# Editing a minibinder against a Haloferacales winged helix-turn-helix regulator

A tyrosine, flanked by glycines in a loop between two strands, is the most distinctive residue of this site. It belongs to the target, a winged helix-turn-helix transcriptional regulator from Haloferacales, possibly represented here by a single domain. The binder is a helical protein of 90 residues. Every structure and binding effect described below comes from computation, not measurement.

Target sequence: MNPEHLRDADKGILDELKTGRANAPLLAERLDYSKQYVRERLVILKREGHIRSLGYGLYEFVNDPRETHGED

Starting binder: SSKKLSKRDEEVLENVVKYNVEQFDKVFDNPDAADDPDLREDVIKLMNEVVTEDGQQQQQQQPKQPPTPETKEKYQEKAYEKIKKILLKN

Computed backbone of the complex, before any changes:
Amino acid sequence: MNPEHLRDADKGILDELKTGRANAPLLAERLDYSKQYVRERLVILKREGHIRSLGYGLYEFVNDPRETHGED
Amino acid sequence: SSKKLSKRDEEVLENVVKYNVEQFDKVFDNPDAADDPDLREDVIKLMNEVVTEDGQQQQQQQPKQPPTPETKEKYQEKAYEKIKKILLKN
């Protein structure tokens, strides 16, 4: 997705997943957001291809649109 | 293949299993309980495996009945195994 459309939560989620796999409750706790908000952003980041589901609510980092678009 | 998780991955495993069990409780009564759409499908699939293996069909026939502690414990064990396998692969 366009990096200018990333919210602060999206940036935090991507940064956390770069350090290791996580689920929504872990991300919410670490980033100080609600679980529901994190789940909503995870759906979007997965749809856009920046993270992938490993099943059972576990997510893994794929790529960061800030890094792929930084070539400009 | 590695059989040992890092301490961080063990903590991740415990949290992911705990969340799965919480979602199992919600989905058992109402499959449409609003939570993670990706997780919902996995929870329902695993729940059906556990119910079929335990013969817990009677509990699903009773409206508004929570899962037995035995069914919940069996779900947790299966979730633990599947999630640990995923973590060991990646």
């Amino acid at each position: 997705m366009n990096p200018e459309h990333l919210r602060d939560a999206d940036k935090g989620i991507l940064d956390e997943l770069k350090t290791g796999r996580a689920n929504a409750p872990l991300l919410a706790e670490r980033l100080d957001y609600s679980k529901q908000y994190v789940r909503e952003r995870l759906v979007i980041l997965k749809r856009e291809g920046h993270i992938r589901s490993l099943g059972y609510g576990l997510y893994e980092f794929v790529n960061d649109p800030r890094e792929t678009h930084g070539e400009d | 293949s590695s059989k040992k998780l890092s301490k961080r991955d063990e903590e991740v495993l415990e949290n992911v299993v705990k969340y799965n069990v919480e979602q199992f409780d919600k989905v058992f009564d109402n499959p449409d309980a609003a939570d993670d759409p990706d997780l919902r499908e996995d929870v329902i699939k695993l729940m059906n495996e556990v119910v079929t293996e335990d013969g817990q069909q009677q509990q699903q026939q009773q409206p508004k009945q929570p899962p037995t502690p035995e069914t919940k414990e069996k779900y947790q064990e299966k979730a633990y195994e599947k999630i640990k396998k995923i973590l060991l692969k990646n």

In the starting model, the binder's second and third helices gather around that tyrosine, Y56. Its first helix runs past target residues R21, N23, P25 and L26, while an acidic binder loop meets the target's R39 and K46. Each candidate is made from the best design so far and compared with it.

## 1. K89Q

K89Q is predicted to be neutral. Near the end of the binder's third helix, neither lysine nor glutamine keeps steady contact with the target, so the lost charge probably has little to act on. The starting design is retained.

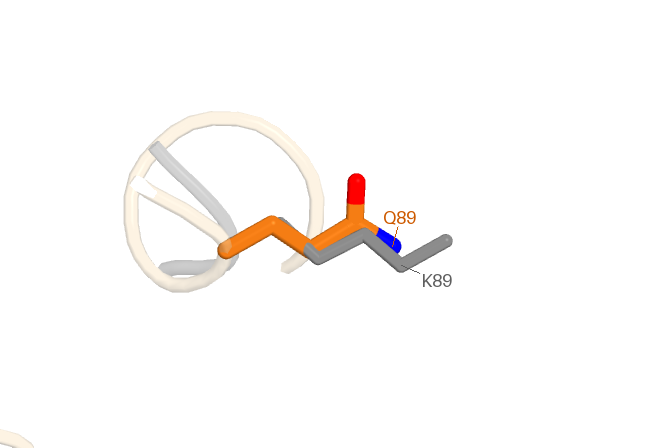
Close-up of K89Q, with no target residue near enough to draw; in all close-ups the old side chain is gray, the new one orange and target residues blue. The close-ups each come from a single predicted structure, whose polar contacts are dashed; only those that persist from model to model count as bonds in the text.

## 2. L39M

The edit L39M, in the second helix, is predicted to make no appreciable difference. Leucine rests against the target's Y56, and the more flexible methionine reaches G57 as well. Elsewhere, binder R8 gains a hydrogen bond to the backbone of target G20, while binder N15 leaves target L26. These shifts bring no net gain, and leucine stays.

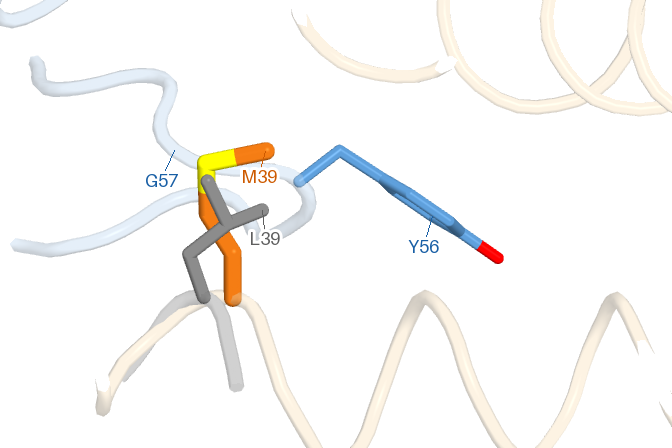
Close-up of L39M with target residues Y56 and G57.

## 3. V12D

A neutral effect is predicted for V12D, in the first helix. Aspartate preserves valine's contact with target L26 and adds a salt bridge to target R30. The cost of stripping water from a carboxylate beside a leucine may cancel the benefit of that ion pair. The edit is not adopted.

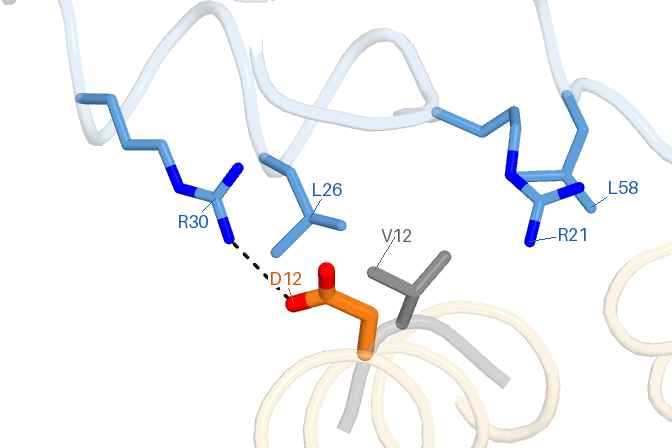
Close-up of V12D with target residues R21, L26, R30 and L58.

## 4. L39I

L39I is predicted to be neutral and is set aside. Like methionine, isoleucine touches both Y56 and G57 of the target. Binder R8 gains hydrogen bonds to the target backbone, but binder L46 loses contact with Y56, and binder N15 with L26. The exact shape of side chain 39 appears to matter little.

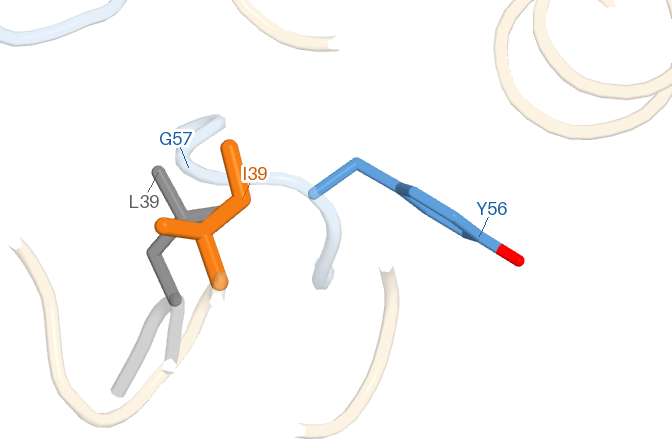
Close-up of L39I with target residues Y56 and G57.

## 5. L39E

For L39E, the prediction is again neutral. Glutamate gives up leucine's contact with target Y56 and lies against G57 instead. Since even a charged residue is tolerated, position 39 probably contributes little to holding the tyrosine, which has several other binder neighbours. Leucine remains in place.

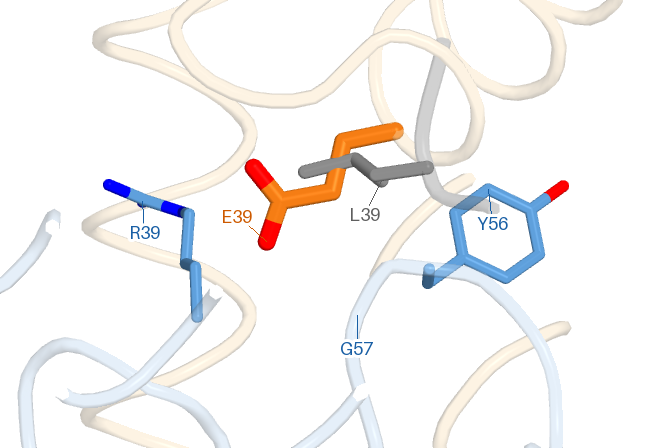
Close-up of L39E with target residues R39, Y56 and G57.

## 6. D42H

D42H, in the second helix, is predicted to be neither beneficial nor deleterious. Aspartate touches target Y56 and hydrogen-bonds to its backbone; histidine loses that bond but lies across both G55 and Y56. The broader contact, or new bonds from binder R8 to the backbone of target G20 and R21, may compensate. The edit is dropped.

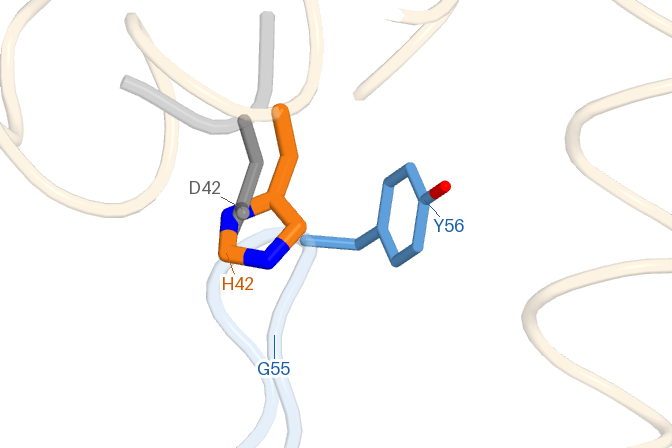
Close-up of D42H with target residues G55 and Y56.

## 7. N90D

The C-terminal edit N90D is predicted to be neutral. Asparagine only grazes the target's R21 and E60, and aspartate finds no steady partner. This end of the binder seems too loosely engaged for the added charge to count, and asparagine is kept.

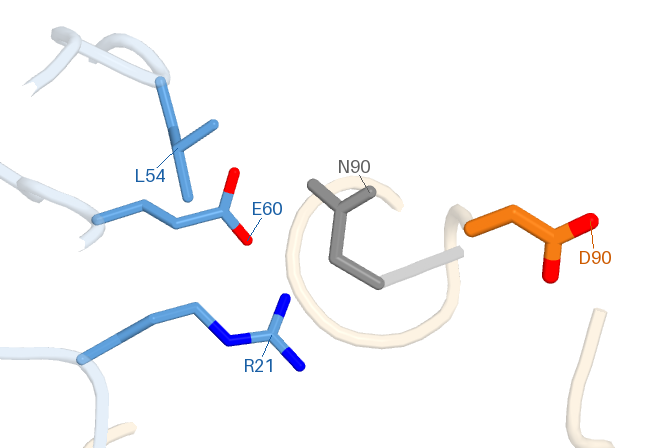
Close-up of N90D with target residues R21, L54 and E60.

## 8. D42N

With D42N, predicted binding is essentially unchanged. The amide keeps aspartate's contact with target Y56 and the bond to its backbone, suggesting that a negative charge is dispensable here. Elsewhere, binder R8 gains backbone partners, while hydrogen bonds from binder Y19 to target R39 and from binder N20 to Y56 disappear. The starting sequence is still the best design so far.

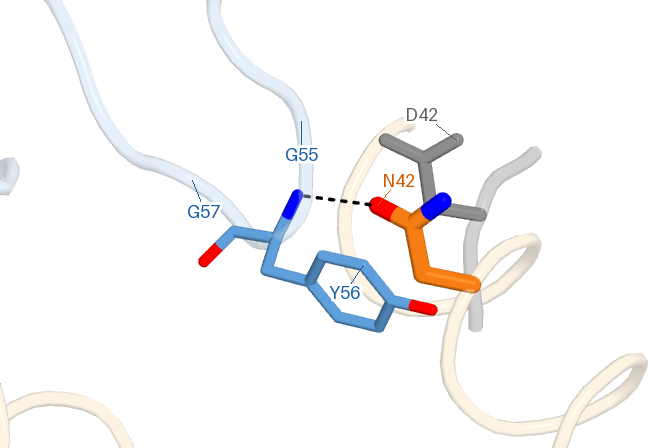
Close-up of D42N with target residues G55, Y56 and G57.

## 9. N15S

N15S, in the first helix, is predicted to be beneficial. Asparagine offers only a contact with target L26, which several earlier candidates lose without penalty. Serine keeps that contact and hydrogen-bonds to target N23 through both side chain and backbone. Binder V16 also reaches target Y56, and binder E11 pairs with target R30. The smaller side chain plausibly lets the helix settle closer while placing a hydroxyl beside a polar partner. This candidate becomes the best design so far.

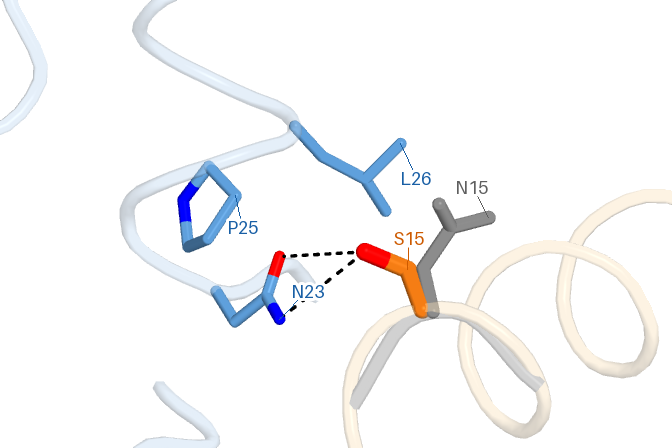
Close-up of N15S with target residues N23, P25 and L26.

## 10. E11I

A beneficial effect is predicted for E11I, one helical turn from S15. Glutamate's salt bridge to target R30 is lost, and isoleucine merely brushes L26 and R30. Binder R8 loses a hydrogen bond to target T19 and contact with G20, but also its unfavorable proximity to the positive R30. The contacts do not clearly explain the gain, although exposed salt bridges are often worth little and a nonpolar neighbour may suit L26. E11I is carried forward with N15S.

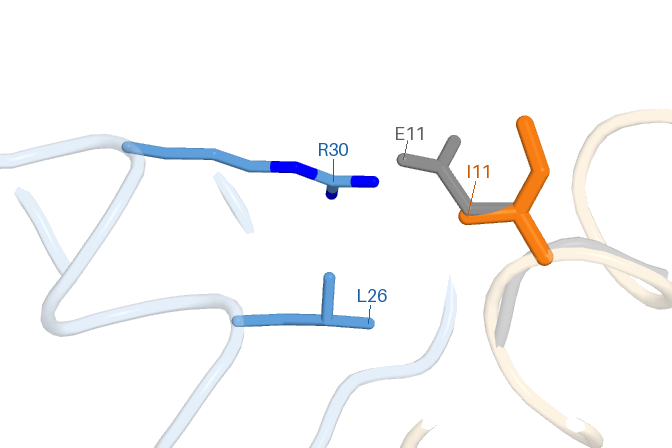
Close-up of E11I with target residues L26 and R30.

## 11. K3N

K3N is predicted to be neutral. The position lies in the binder's N-terminal loop, where neither residue engages the target steadily, which probably accounts for the indifference. Lysine is retained.

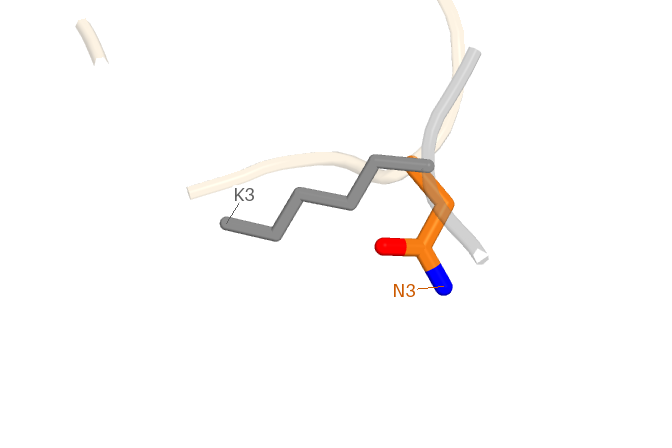
Close-up of K3N, with no target residue near enough to draw.

## 12. Y19F

The first-helix edit Y19F is predicted to be deleterious and is rejected. Phenylalanine still lies against target P25, but lacks the hydroxyl with which tyrosine can hydrogen-bond to target R39. That bond is the likeliest explanation, with one reservation: candidate 8 loses it at no net cost, though amid other shifts and with the tyrosine intact.

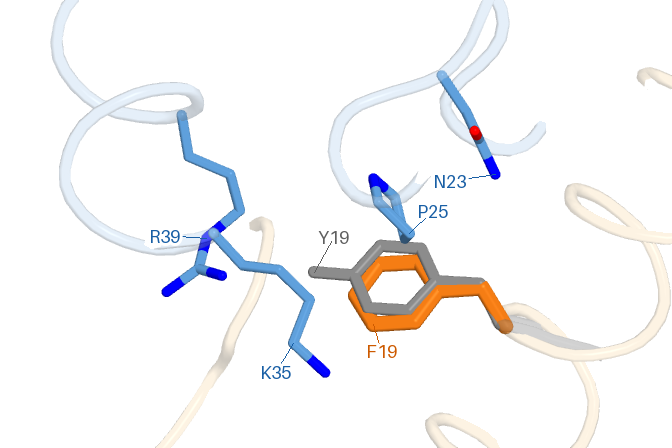
Close-up of Y19F with target residues N23, P25, K35 and R39.

## 13. I83F

I83F, in the third helix, is predicted to be deleterious. Both side chains touch target Y56, but with phenylalanine present, binder V16 and N20 no longer lie against it. A new contact between binder V12 and target A22 does not make up the difference. The larger ring may crowd the tyrosine and displace its other partners, so isoleucine stays.

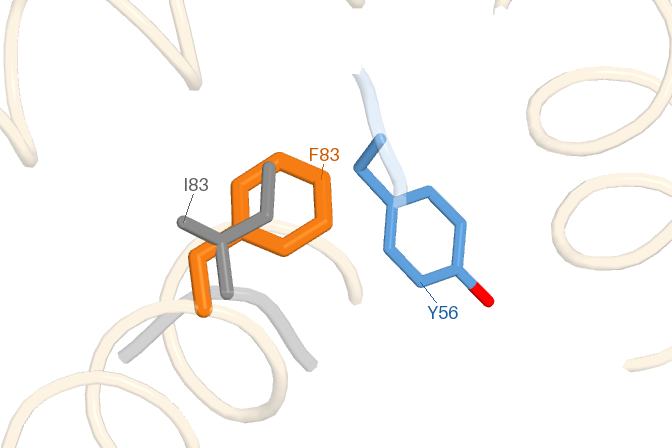
Close-up of I83F with target residue Y56.

## 14. V12Y

The prediction for V12Y is strongly deleterious. Tyrosine touches target R21 and L26, as valine now does, yet binder S15 loses both its hydrogen bonding to N23 and its contact with L26. The bulky ring probably props the first helix away from the target. Size rather than polarity would also explain why the compact aspartate is tolerated here, albeit in the starting design. Valine is kept.

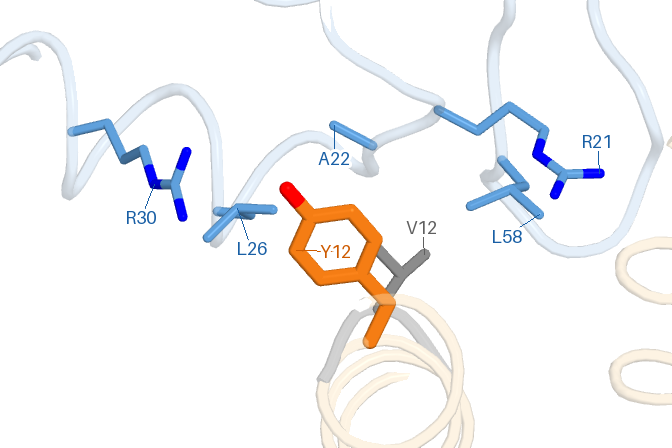
Close-up of V12Y with target residues R21, A22, L26, R30 and L58.

## 15. D35T

In the binder's acidic loop, D35T is predicted to be neutral and is not adopted. Threonine makes less contact with target R39 than aspartate but preserves the backbone hydrogen bond, which may be what matters here. Binder R8 also returns toward target R30 without a net penalty, weakening relief of charge repulsion as an explanation for candidate 10.

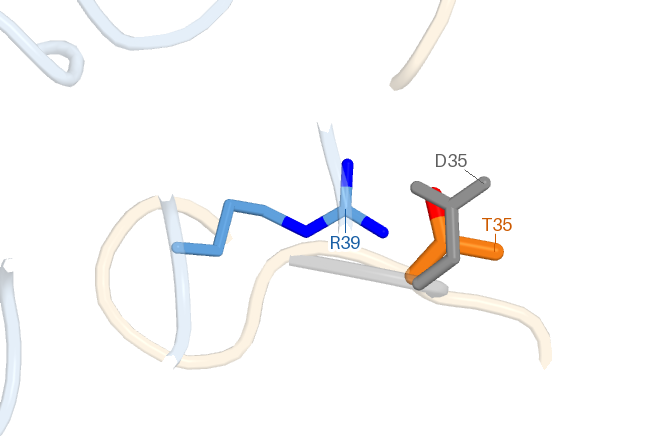
Close-up of D35T with target residue R39.

## 16. I11V

I11V is predicted to have no clear effect. Valine, like isoleucine, only skims target L26 and R30. Both are branched and nonpolar, so that general character may matter more than a precise fit. Isoleucine remains.

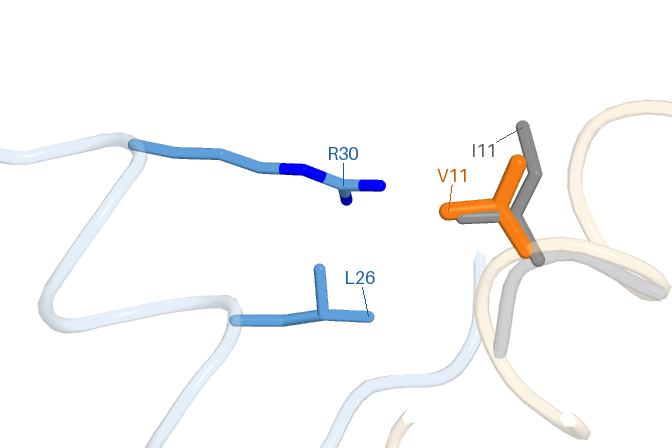
Close-up of I11V with target residues L26 and R30.

## The resulting design

The best design overall is candidate 10, carrying E11I+N15S. It is predicted to be a large improvement on the start, and its interface is modelled with confidence.

Final binder: SSKKLSKRDEIVLESVVKYNVEQFDKVFDNPDAADDPDLREDVIKLMNEVVTEDGQQQQQQQPKQPPTPETKEKYQEKAYEKIKKILLKN

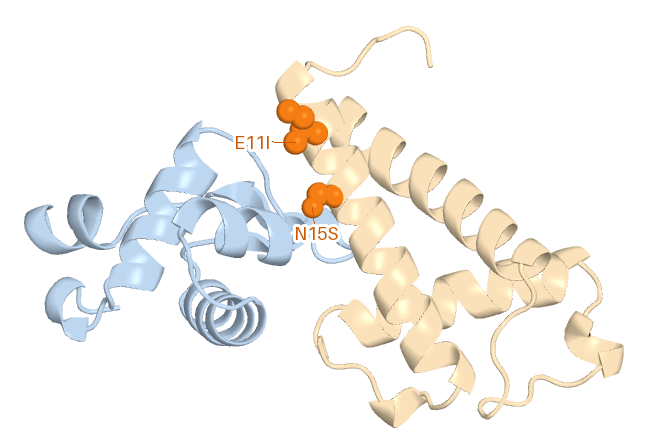
The whole final complex, with the target pale blue, the binder pale orange and the side chains changed by E11I+N15S as orange spheres.

## What the predictions favor

The target's Y56 is enclosed by binder V16, N20, L39, D42, L46, K82, I83 and I86. Within this group, the predictions favor the aliphatic isoleucine over an aromatic ring at 83, whereas 39 and 42 accept varied chemistry. The other members are untested, as are the modelled pairings of binder D9 and L87 with target R21, and of binder D38 with target K46.

The clearest preferences lie along the binder's first helix. They are for a small hydrogen-bonding residue at 15 facing target N23, a compact one at 12 against L26, and a branched nonpolar one at 11. At 19 they favor tyrosine, whose ring meets target P25 while its hydroxyl reaches R39.

The changes to avoid are added bulk at 12 or 83 and removal of the hydroxyl at 19. Salt bridges to target R30 show no predicted advantage, nor do the edits near the binder's termini. The modelled site appears to reward a closely seated first helix with well-placed hydrogen bonds more than extra charge or size.